Q: The target is a gamma-butyrobetaine hydroxylase-like N-terminal domain-containing protein from Pseudomonadota: MAGLNPGTPIPVEIKLHNKSRIVELAFENDERYELTYEFLRVFTPSAEARGHGAGQETLQVGKRDVEIVTIEPVGNYAIKPVFSDGHESGLYSWDILYTLCANRDALWQAYLDKLKAEGGSRDPSECRPEATKPPPSCGSGKR

The starting binder is a 113-residue nanobody: QVQLQESGGGLVQPGGSLRLSCAASGTISAYNARGWYRQAPGKERELVASIFGGITRLYAESVEGRFTISRDNVKNTLYLQMNSLKPEDTAMYYCRDYDNDSWGQGTQVTVSS

Computed backbone of the complex, before any changes:
């Protein structure tokens, strides 16, 4: 078993909240966190999303409304969420989950900054007016 | 190989309770990750709850606060305590061992209006 840091808190309870699209995590050290489904999808540890190494991560766009279809245990030390966009290649070990929880706000702000700098959007691609037919109405722009 | 046997299903009124059991036999480690799934007619099988070999429990939103997953490592038996049952909980309930990707035969839960 590789990749676990000594002293990493172990989750004791994981709750899925589909209406608010939040995963609630309770750790054995009495810390509690909420991560959105979008956050988990954006910060997937999968090799596909990480590219060819550190600093080459693929910008994840269009994930605002992603759902988690199910979560599968892997090796008693990780989970594998299955997302509604078909992504299921991310293995979230306990140390990855805790790191994401502990750095949530900083990571999210960095993602938003990169999204703005690269002209990406959190909204699903069906809102983009690039077809030869009239585009669907996507006038809200809410974030 | 792996043999999983569910029991405890039945007919119950809304608001009632049932306790499902899943006995594992053969060479299944009591520390394997286990879970409960359910399948209503015409629907896909869906996760209800999982317990990882240690202390980690995971619940689907539809059952949060009403169902409790637990295990007895000496008897190698997985449990699902189901309280405040609703008609939408009506389904065939299946036990799964994740390490062997093994499934039980299922036990029917019917919550009649």
């Amino acid at each position: 078993m590789a990749g676990l840091n000594p002293g990493t808190p172990i989750p004791v309870e994981i709750k899925l909240h589909n209406k608010s699209r939040i995963v609630e995590l309770a750790f054995e050290n009495d810390e509690r966190y909420e991560l959105t489904y979008e956050f988990l999808r954006v910060f997937t540890p999968s090799a596909e999303a990480r590219g060819h190494g550190a600093g080459q991560e693929t910008l994840q766009v269009g994930k605002r409304d992603v759902e988690i279809v199910t979560i599968e245990p892997v090796g008693n030390y990780a989970i594998k969420p299955v997302f509604s966009d078909g992504h299921e290649s991310g293995l979230y070990s306990w140390d990855i989950l805790y790191t994401l929880c502990a750095n949530r706000d900083a990571l999210w702000q960095a993602y938003l900054d990169k999204l703005k700098a690269e002209g990406g959007s959190r909204d699903p691609s069906e809102c983009r007016p690039e077809a030869t037919k009239p585009p669907p109405s996507c006038g809200s722009g809410k974030r | 190989q792996v043999q999983l046997q569910e029991s405890g299903g039945g007919l119950v009124q809304p608001g009632g309770s049932l306790r499902l059991s899943c006995a594992a036999s053969g060479t299944i480690s009591a520390y394997n990750a286990r879970g409960w799934y359910r399948q209503a007619p015409g629907k896909e099988r869906e996760l209800v709850a999982s317990i990882f070999g240690g202390i980690t429990r995971l619940y689907a939103e539809s059952v949060e606060g009403r169902f409790t997953i637990s295990r007895d490592n000496v008897k190698n038996t997985l449990y699902l305590q189901m309280n405040s049952l609703k008609p939408e909980d009506t389904a065939m309930y299946y036990c799964r061992d994740y390490d062997n990707d093994s499934w039980g035969q299922g036990t029917q839960v019917t919550v009649s209006s």

Where do they meet?

A: Nothing here is measured; a model predicts every structure and every effect on binding. Numbering runs sequentially along each chain, not by an antibody scheme.

Binder R57, Y59 and E61 pair backbone to backbone with the target strand spanning V12 to L16. Binder F52 and L58 cover a hydrophobic patch formed by target I14, I71, P73, I79 and W94, while CDR1 reaches the target's G75–N76 loop. Salt bridges join binder E64 to target K15, and binder R96 to target E72.

Q: Trial 1 changes the binder by R57→V. What happens?

A: R57, in CDR2, makes backbone hydrogen bonds with target V12 and I14. The calculation disfavors the substitution. Valine keeps those bonds and touches target E13, but binder E61 loses its hydrogen bond to the backbone of target K19. The contacts offer no clear explanation, and the start remains the working design.

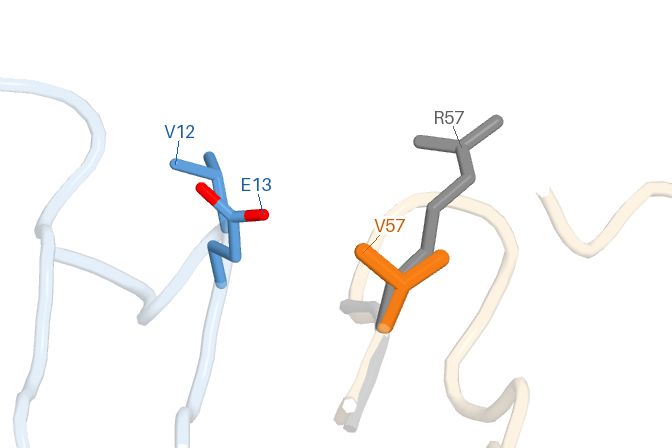
R57→V beside target V12 and E13, with the old side chain gray, the new one orange and target residues blue. Throughout, dashed lines are the polar contacts of just the one model drawn; the text counts only contacts that most of the models share.

Q: What about R57→Y + Y98→L?

A: R57 pairs with the target strand, and Y98, in CDR3, rests against target P73. This combination is predicted to be very harmful. The model cannot place the binder reliably, so neither substitution can be singled out.

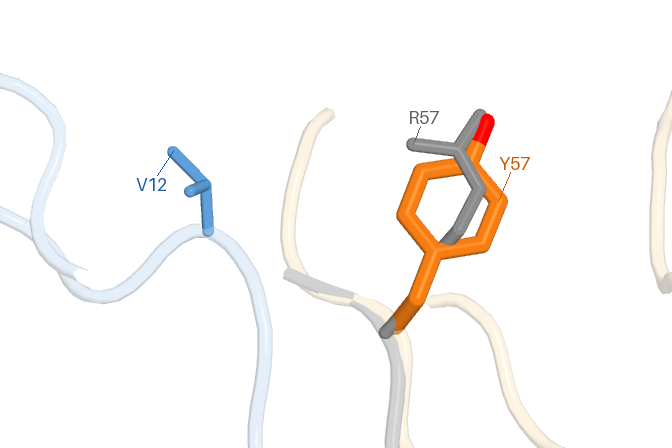
R57→Y near target V12.

Q: How does A33→S + I55→R fare?

A: A33, in CDR1, touches target P73, and I55, in CDR2, lies against target I10 and V12. The pair is favored and becomes the working design. Serine keeps the proline contact, while arginine only grazes the isoleucine's partners. Binder F52 trades target W94 for I71, and binder G53 loses its hydrogen bond to target N76. Hydrophobic packing at position 55 seems dispensable, though the source of the gain is unclear.

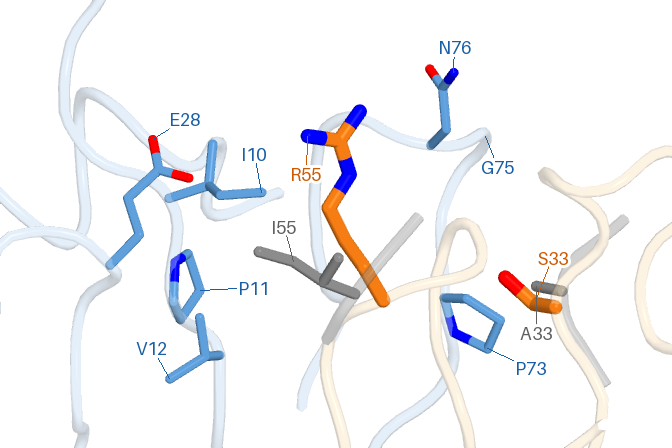
A33→S + I55→R with target I10, V12, E28, P73 and N76.

Q: And S33→R + R96→K?

A: S33 contacts target P73, and R96, in CDR3, forms the salt bridge with target E72. The trial is disfavored. Arginine 33 lies against target G75 instead, and lysine 96 finds no lasting partner. Among other shifts, binder F52 and T56 pick up target W94, while binder E64 loses its packing against target K15. The missing bridge is a plausible cause, since lysine is shorter than arginine, but added bulk at 33 may also matter.

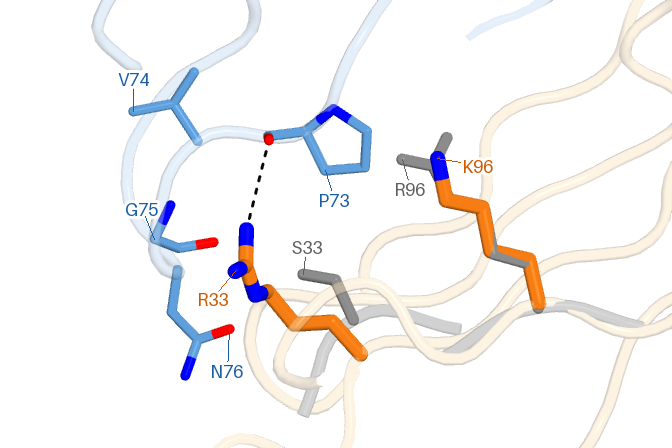
S33→R + R96→K near target P73 through N76, with the old binder overlaid on the new pose.

Q: What does Y31→F do?

A: Y31, in CDR1, just brushes target N76. Removing its hydroxyl is predicted to be harmless, but brings no gain, so tyrosine stays. Phenylalanine makes the same faint contact, suggesting the hydroxyl contributes little.

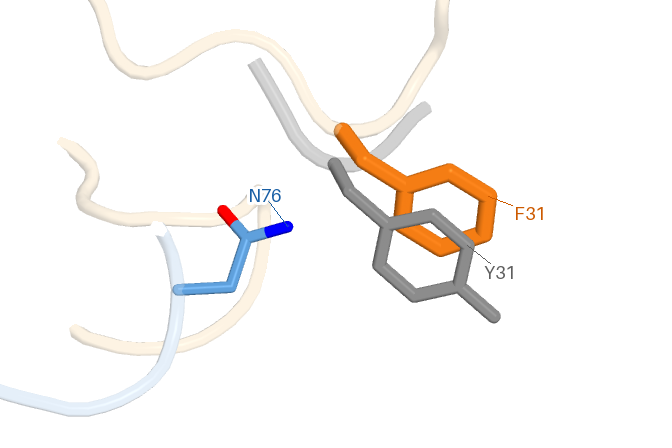
Y31→F beside target N76.

Q: Trial 6 is F52→H + L58→I. How does it come out?

A: Both sit in CDR2, with F52 against target I71, P73 and I79, and L58 against target I14 and I71. The calculation strongly disfavors the pair. Histidine touches target P73 and W94 and hydrogen-bonds to the backbone of target A78, while isoleucine keeps leucine's partners. A polar ring may suit this greasy patch poorly, although altered branching at 58 could share the blame.

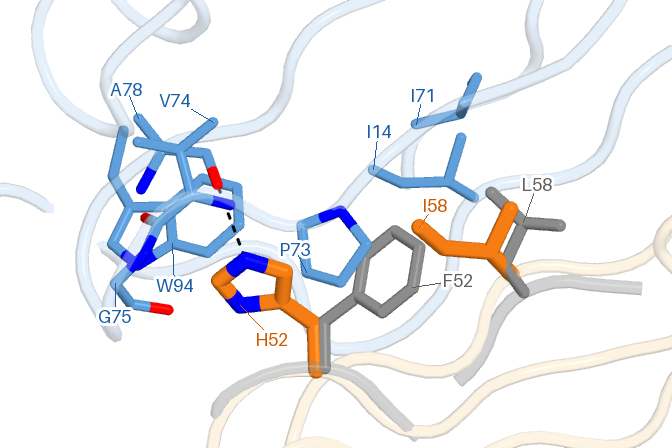
F52→H + L58→I among target I14, I71, P73, A78 and W94.

Q: What of S33→N + R57→W + Y98→T?

A: S33 and Y98 both meet target P73, and R57 bonds to the target strand. Together the substitutions are predicted to be very harmful. Those contacts all survive, asparagine adds a hydrogen bond to the backbone of target G75, and binder F52 swaps target I71 for W94. None of this readily explains so large a drop.

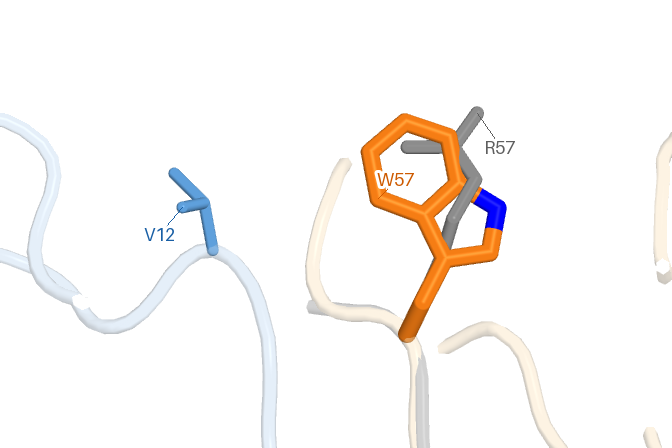
R57→W near target V12.

Q: And S33→D + T56→Y + Y59→T?

A: S33 touches target P73. In CDR2, T56 hydrogen-bonds to the backbone of target P11 and nestles against target P11 and I14, while Y59 contacts target E13 and pairs with target I14. This trial is heavily disfavored, and no dependable arrangement of the complex emerges. Tyrosine may be too large for threonine's place, but that change is not isolated.

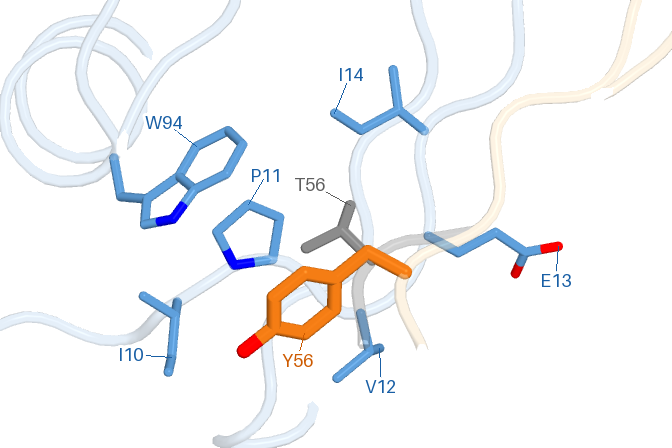
T56→Y with target I10 through I14 and W94.

Q: How about Y59→D alone?

A: Y59 lies along target E13, its backbone bonded to target I14. The substitution is predicted to be harmless, and the working design is unchanged. Aspartate puts a negative charge near that of target E13, yet its backbone pairs with target I14 and L16. Backbone pairing seems to matter more here than the ring.

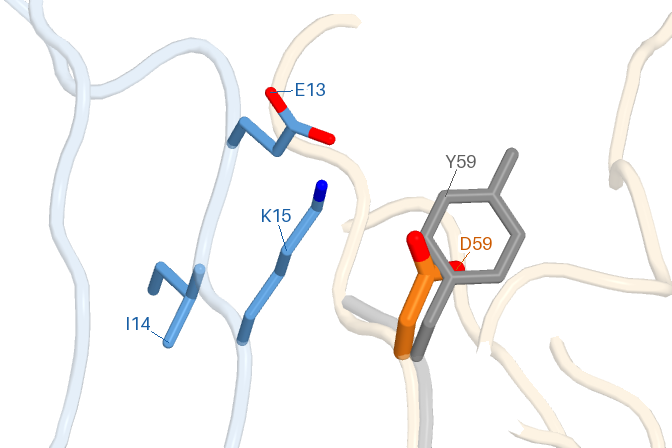
Y59→D beside target E13, I14 and K15.

Q: Trial 10 combines Y31→D + F52→I + N100→R. What follows?

A: Y31 skims target N76, F52 covers target I71, P73 and I79, and N100, in CDR3, has no stable partner. The calculation favors the set, and all three are carried forward. The backbone of D31 bonds to target N76, I52 meets target P73, N76 and W94, and R100 stays unengaged. Binder S33 leaves target P73 to hydrogen-bond with the backbone of target G75, and binder T56 gains target W94. A smaller hydrophobic residue at 52 may let the target loop settle closer, though the credit cannot be divided.

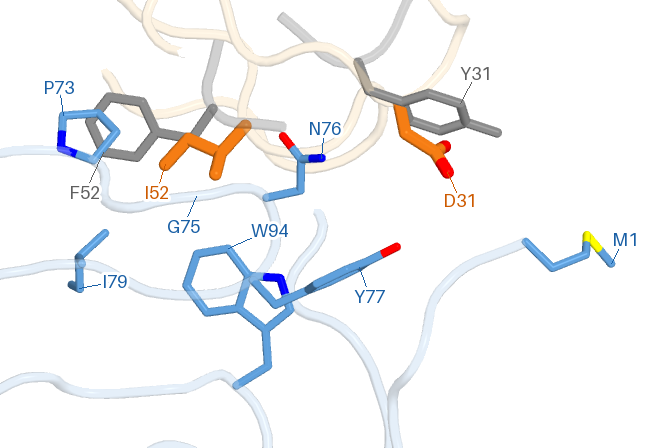
Y31→D + F52→I with target P73, G75, N76, I79 and W94.

Q: What happens with L58→W + R96→I?

A: L58 sits against target I14 and I71, and R96 bridges to target E72. The predicted effect is very harmful. Tryptophan keeps the same neighbors, but isoleucine cannot form the bridge. Binder Y59 also loses its backbone bond to target I14, and binder E64 approaches the like-charged target E13. Bulk at 58 may disturb the strand pairing, compounding the lost attraction.

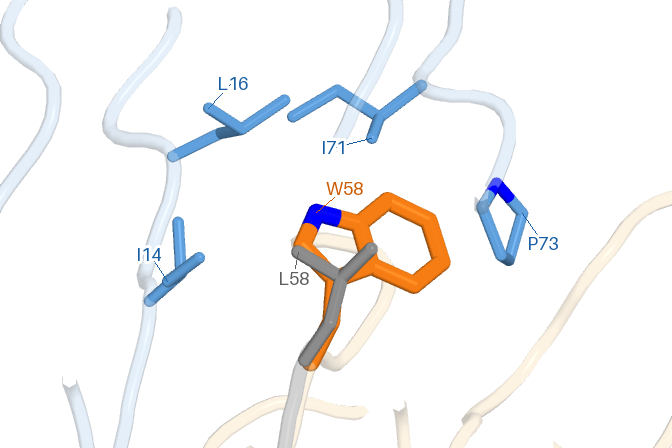
L58→W among target I14, L16, I71 and P73.

Q: And D31→G?

A: D31 bonds to target N76 through its backbone. The calculation is essentially indifferent, so aspartate stays. Glycine makes the same bond, which probably explains why the side chain is expendable.

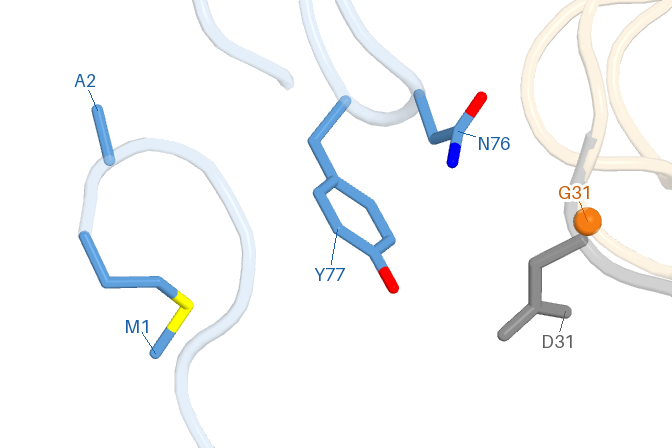
D31→G near target M1, A2, N76 and Y77.

Q: How does G53→P + R55→K + L58→N do?

A: In the working design's CDR2, G53 lightly touches target N76, R55 now forms a salt bridge with target E28, and L58 covers target I14 and I71. The combination is strongly disfavored, leaving the binder's placement uncertain. Proline could strain the turn, lysine could weaken the bridge, or asparagine could be too polar for the patch.

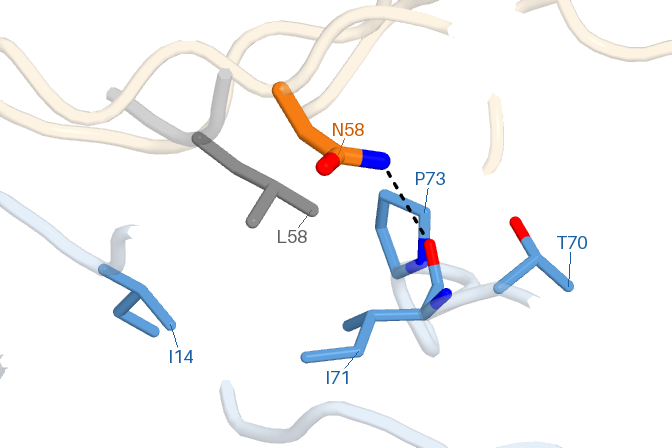
L58→N with target I14, T70, I71 and P73.

Q: What about D31→Y + I52→Y?

A: D31 has its backbone bond to target N76, and I52 contacts target P73, N76 and W94. This pair is predicted to be very harmful. Y31 makes only glancing contact, while Y52 spreads over target I71, P73, I79 and W94 and bonds to the backbone of target I71. Binder S33 loses its bond to target G75. Since position 31 is otherwise tolerant, the larger, more polar residue at 52 is the likelier cause.

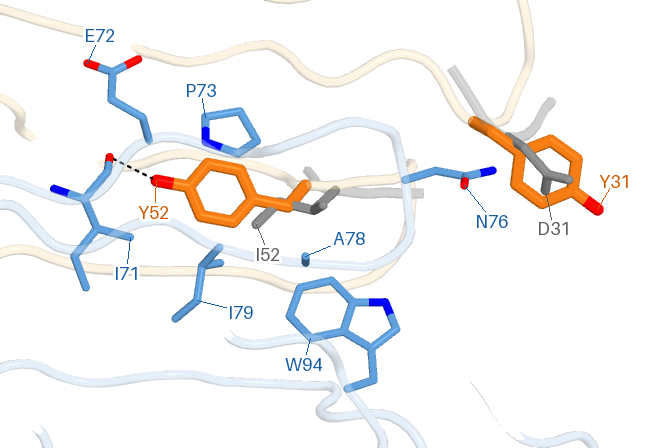
D31→Y + I52→Y among target I71, P73, N76, I79 and W94.

Q: What does D99→K bring?

A: D99, in CDR3, makes no persistent contact with the target. The calculation favors lysine, which joins the working design. It has no steady partner either, though binder E61 regains its bond to the backbone of target K19. A more positive CDR3 may complement acidic target residues such as E72 at a distance, but no direct contact shows this.

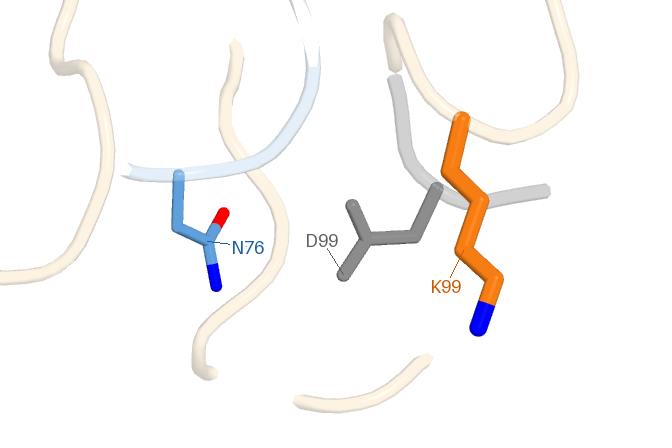
D99→K with target N76.

Q: And Y59→P + R96→S?

A: Y59 touches target E13 and pairs with target I14 and L16, while R96 holds target E72. The trial is strongly disfavored and yields no trustworthy structure of the complex. Proline lacks the backbone NH used in strand pairing, and serine has no charge, so both anchors probably suffer.

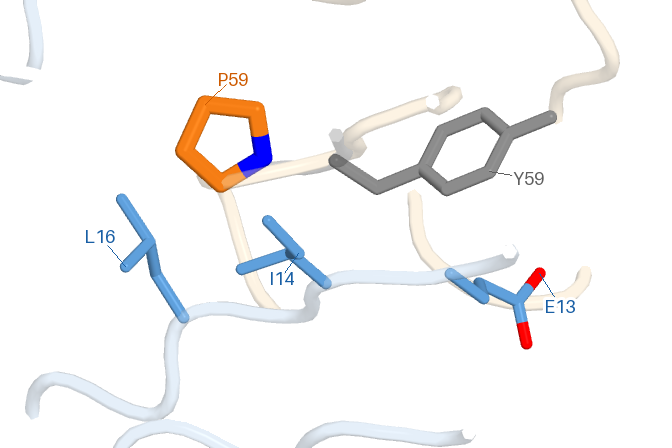
Y59→P beside target E13, I14 and L16, with the variant overlaid on the earlier design's pose.

Q: Which design is best overall?

A: The one from trial 15, carrying Y31→D + A33→S + F52→I + I55→R + D99→K + N100→R: QVQLQESGGGLVQPGGSLRLSCAASGTISADNSRGWYRQAPGKERELVASIIGGRTRLYAESVEGRFTISRDNVKNTLYLQMNSLKPEDTAMYYCRDYKRDSWGQGTQVTVSS

The calculation strongly favors it over the start and predicts its interface with confidence.

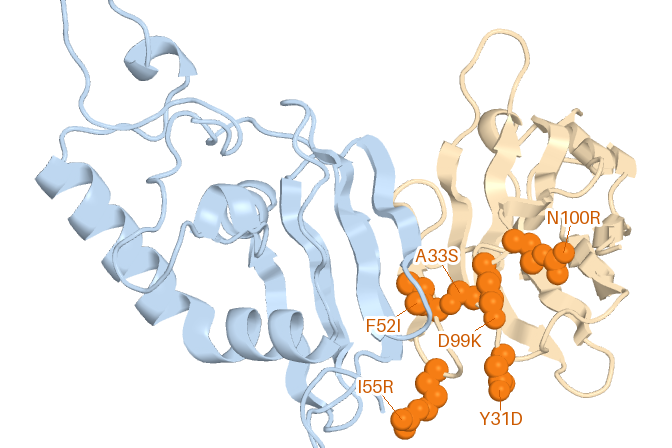
The final complex, with the target pale blue, the binder pale orange and side chains that differ from the start as orange spheres.

Q: So what does this target want from a binder?

A: The predictions favor backbone pairing from binder positions 57, 59 and 61 to the target's V12–L16 strand, beside compact side chains on the hydrophobic patch: binder I52, T56 and L58. A small polar residue, binder S33, hydrogen-bonds to target G75 and N76, while binder Y98 covers target P73. Around these, binder R55, E64 and R96 form salt bridges with target E28, K15 and E72, respectively. Lysine is favored over aspartate at binder position 99, whereas 31 is permissive and 59 accepts aspartate.

On the binder, the predictions argue against valine at 57, polar rings at 52, bulky or polar replacements at 58, proline in the paired strand, and giving up R96 or Y98. Apart from the valine, those cautions rest on combined substitutions, so each is less certain individually.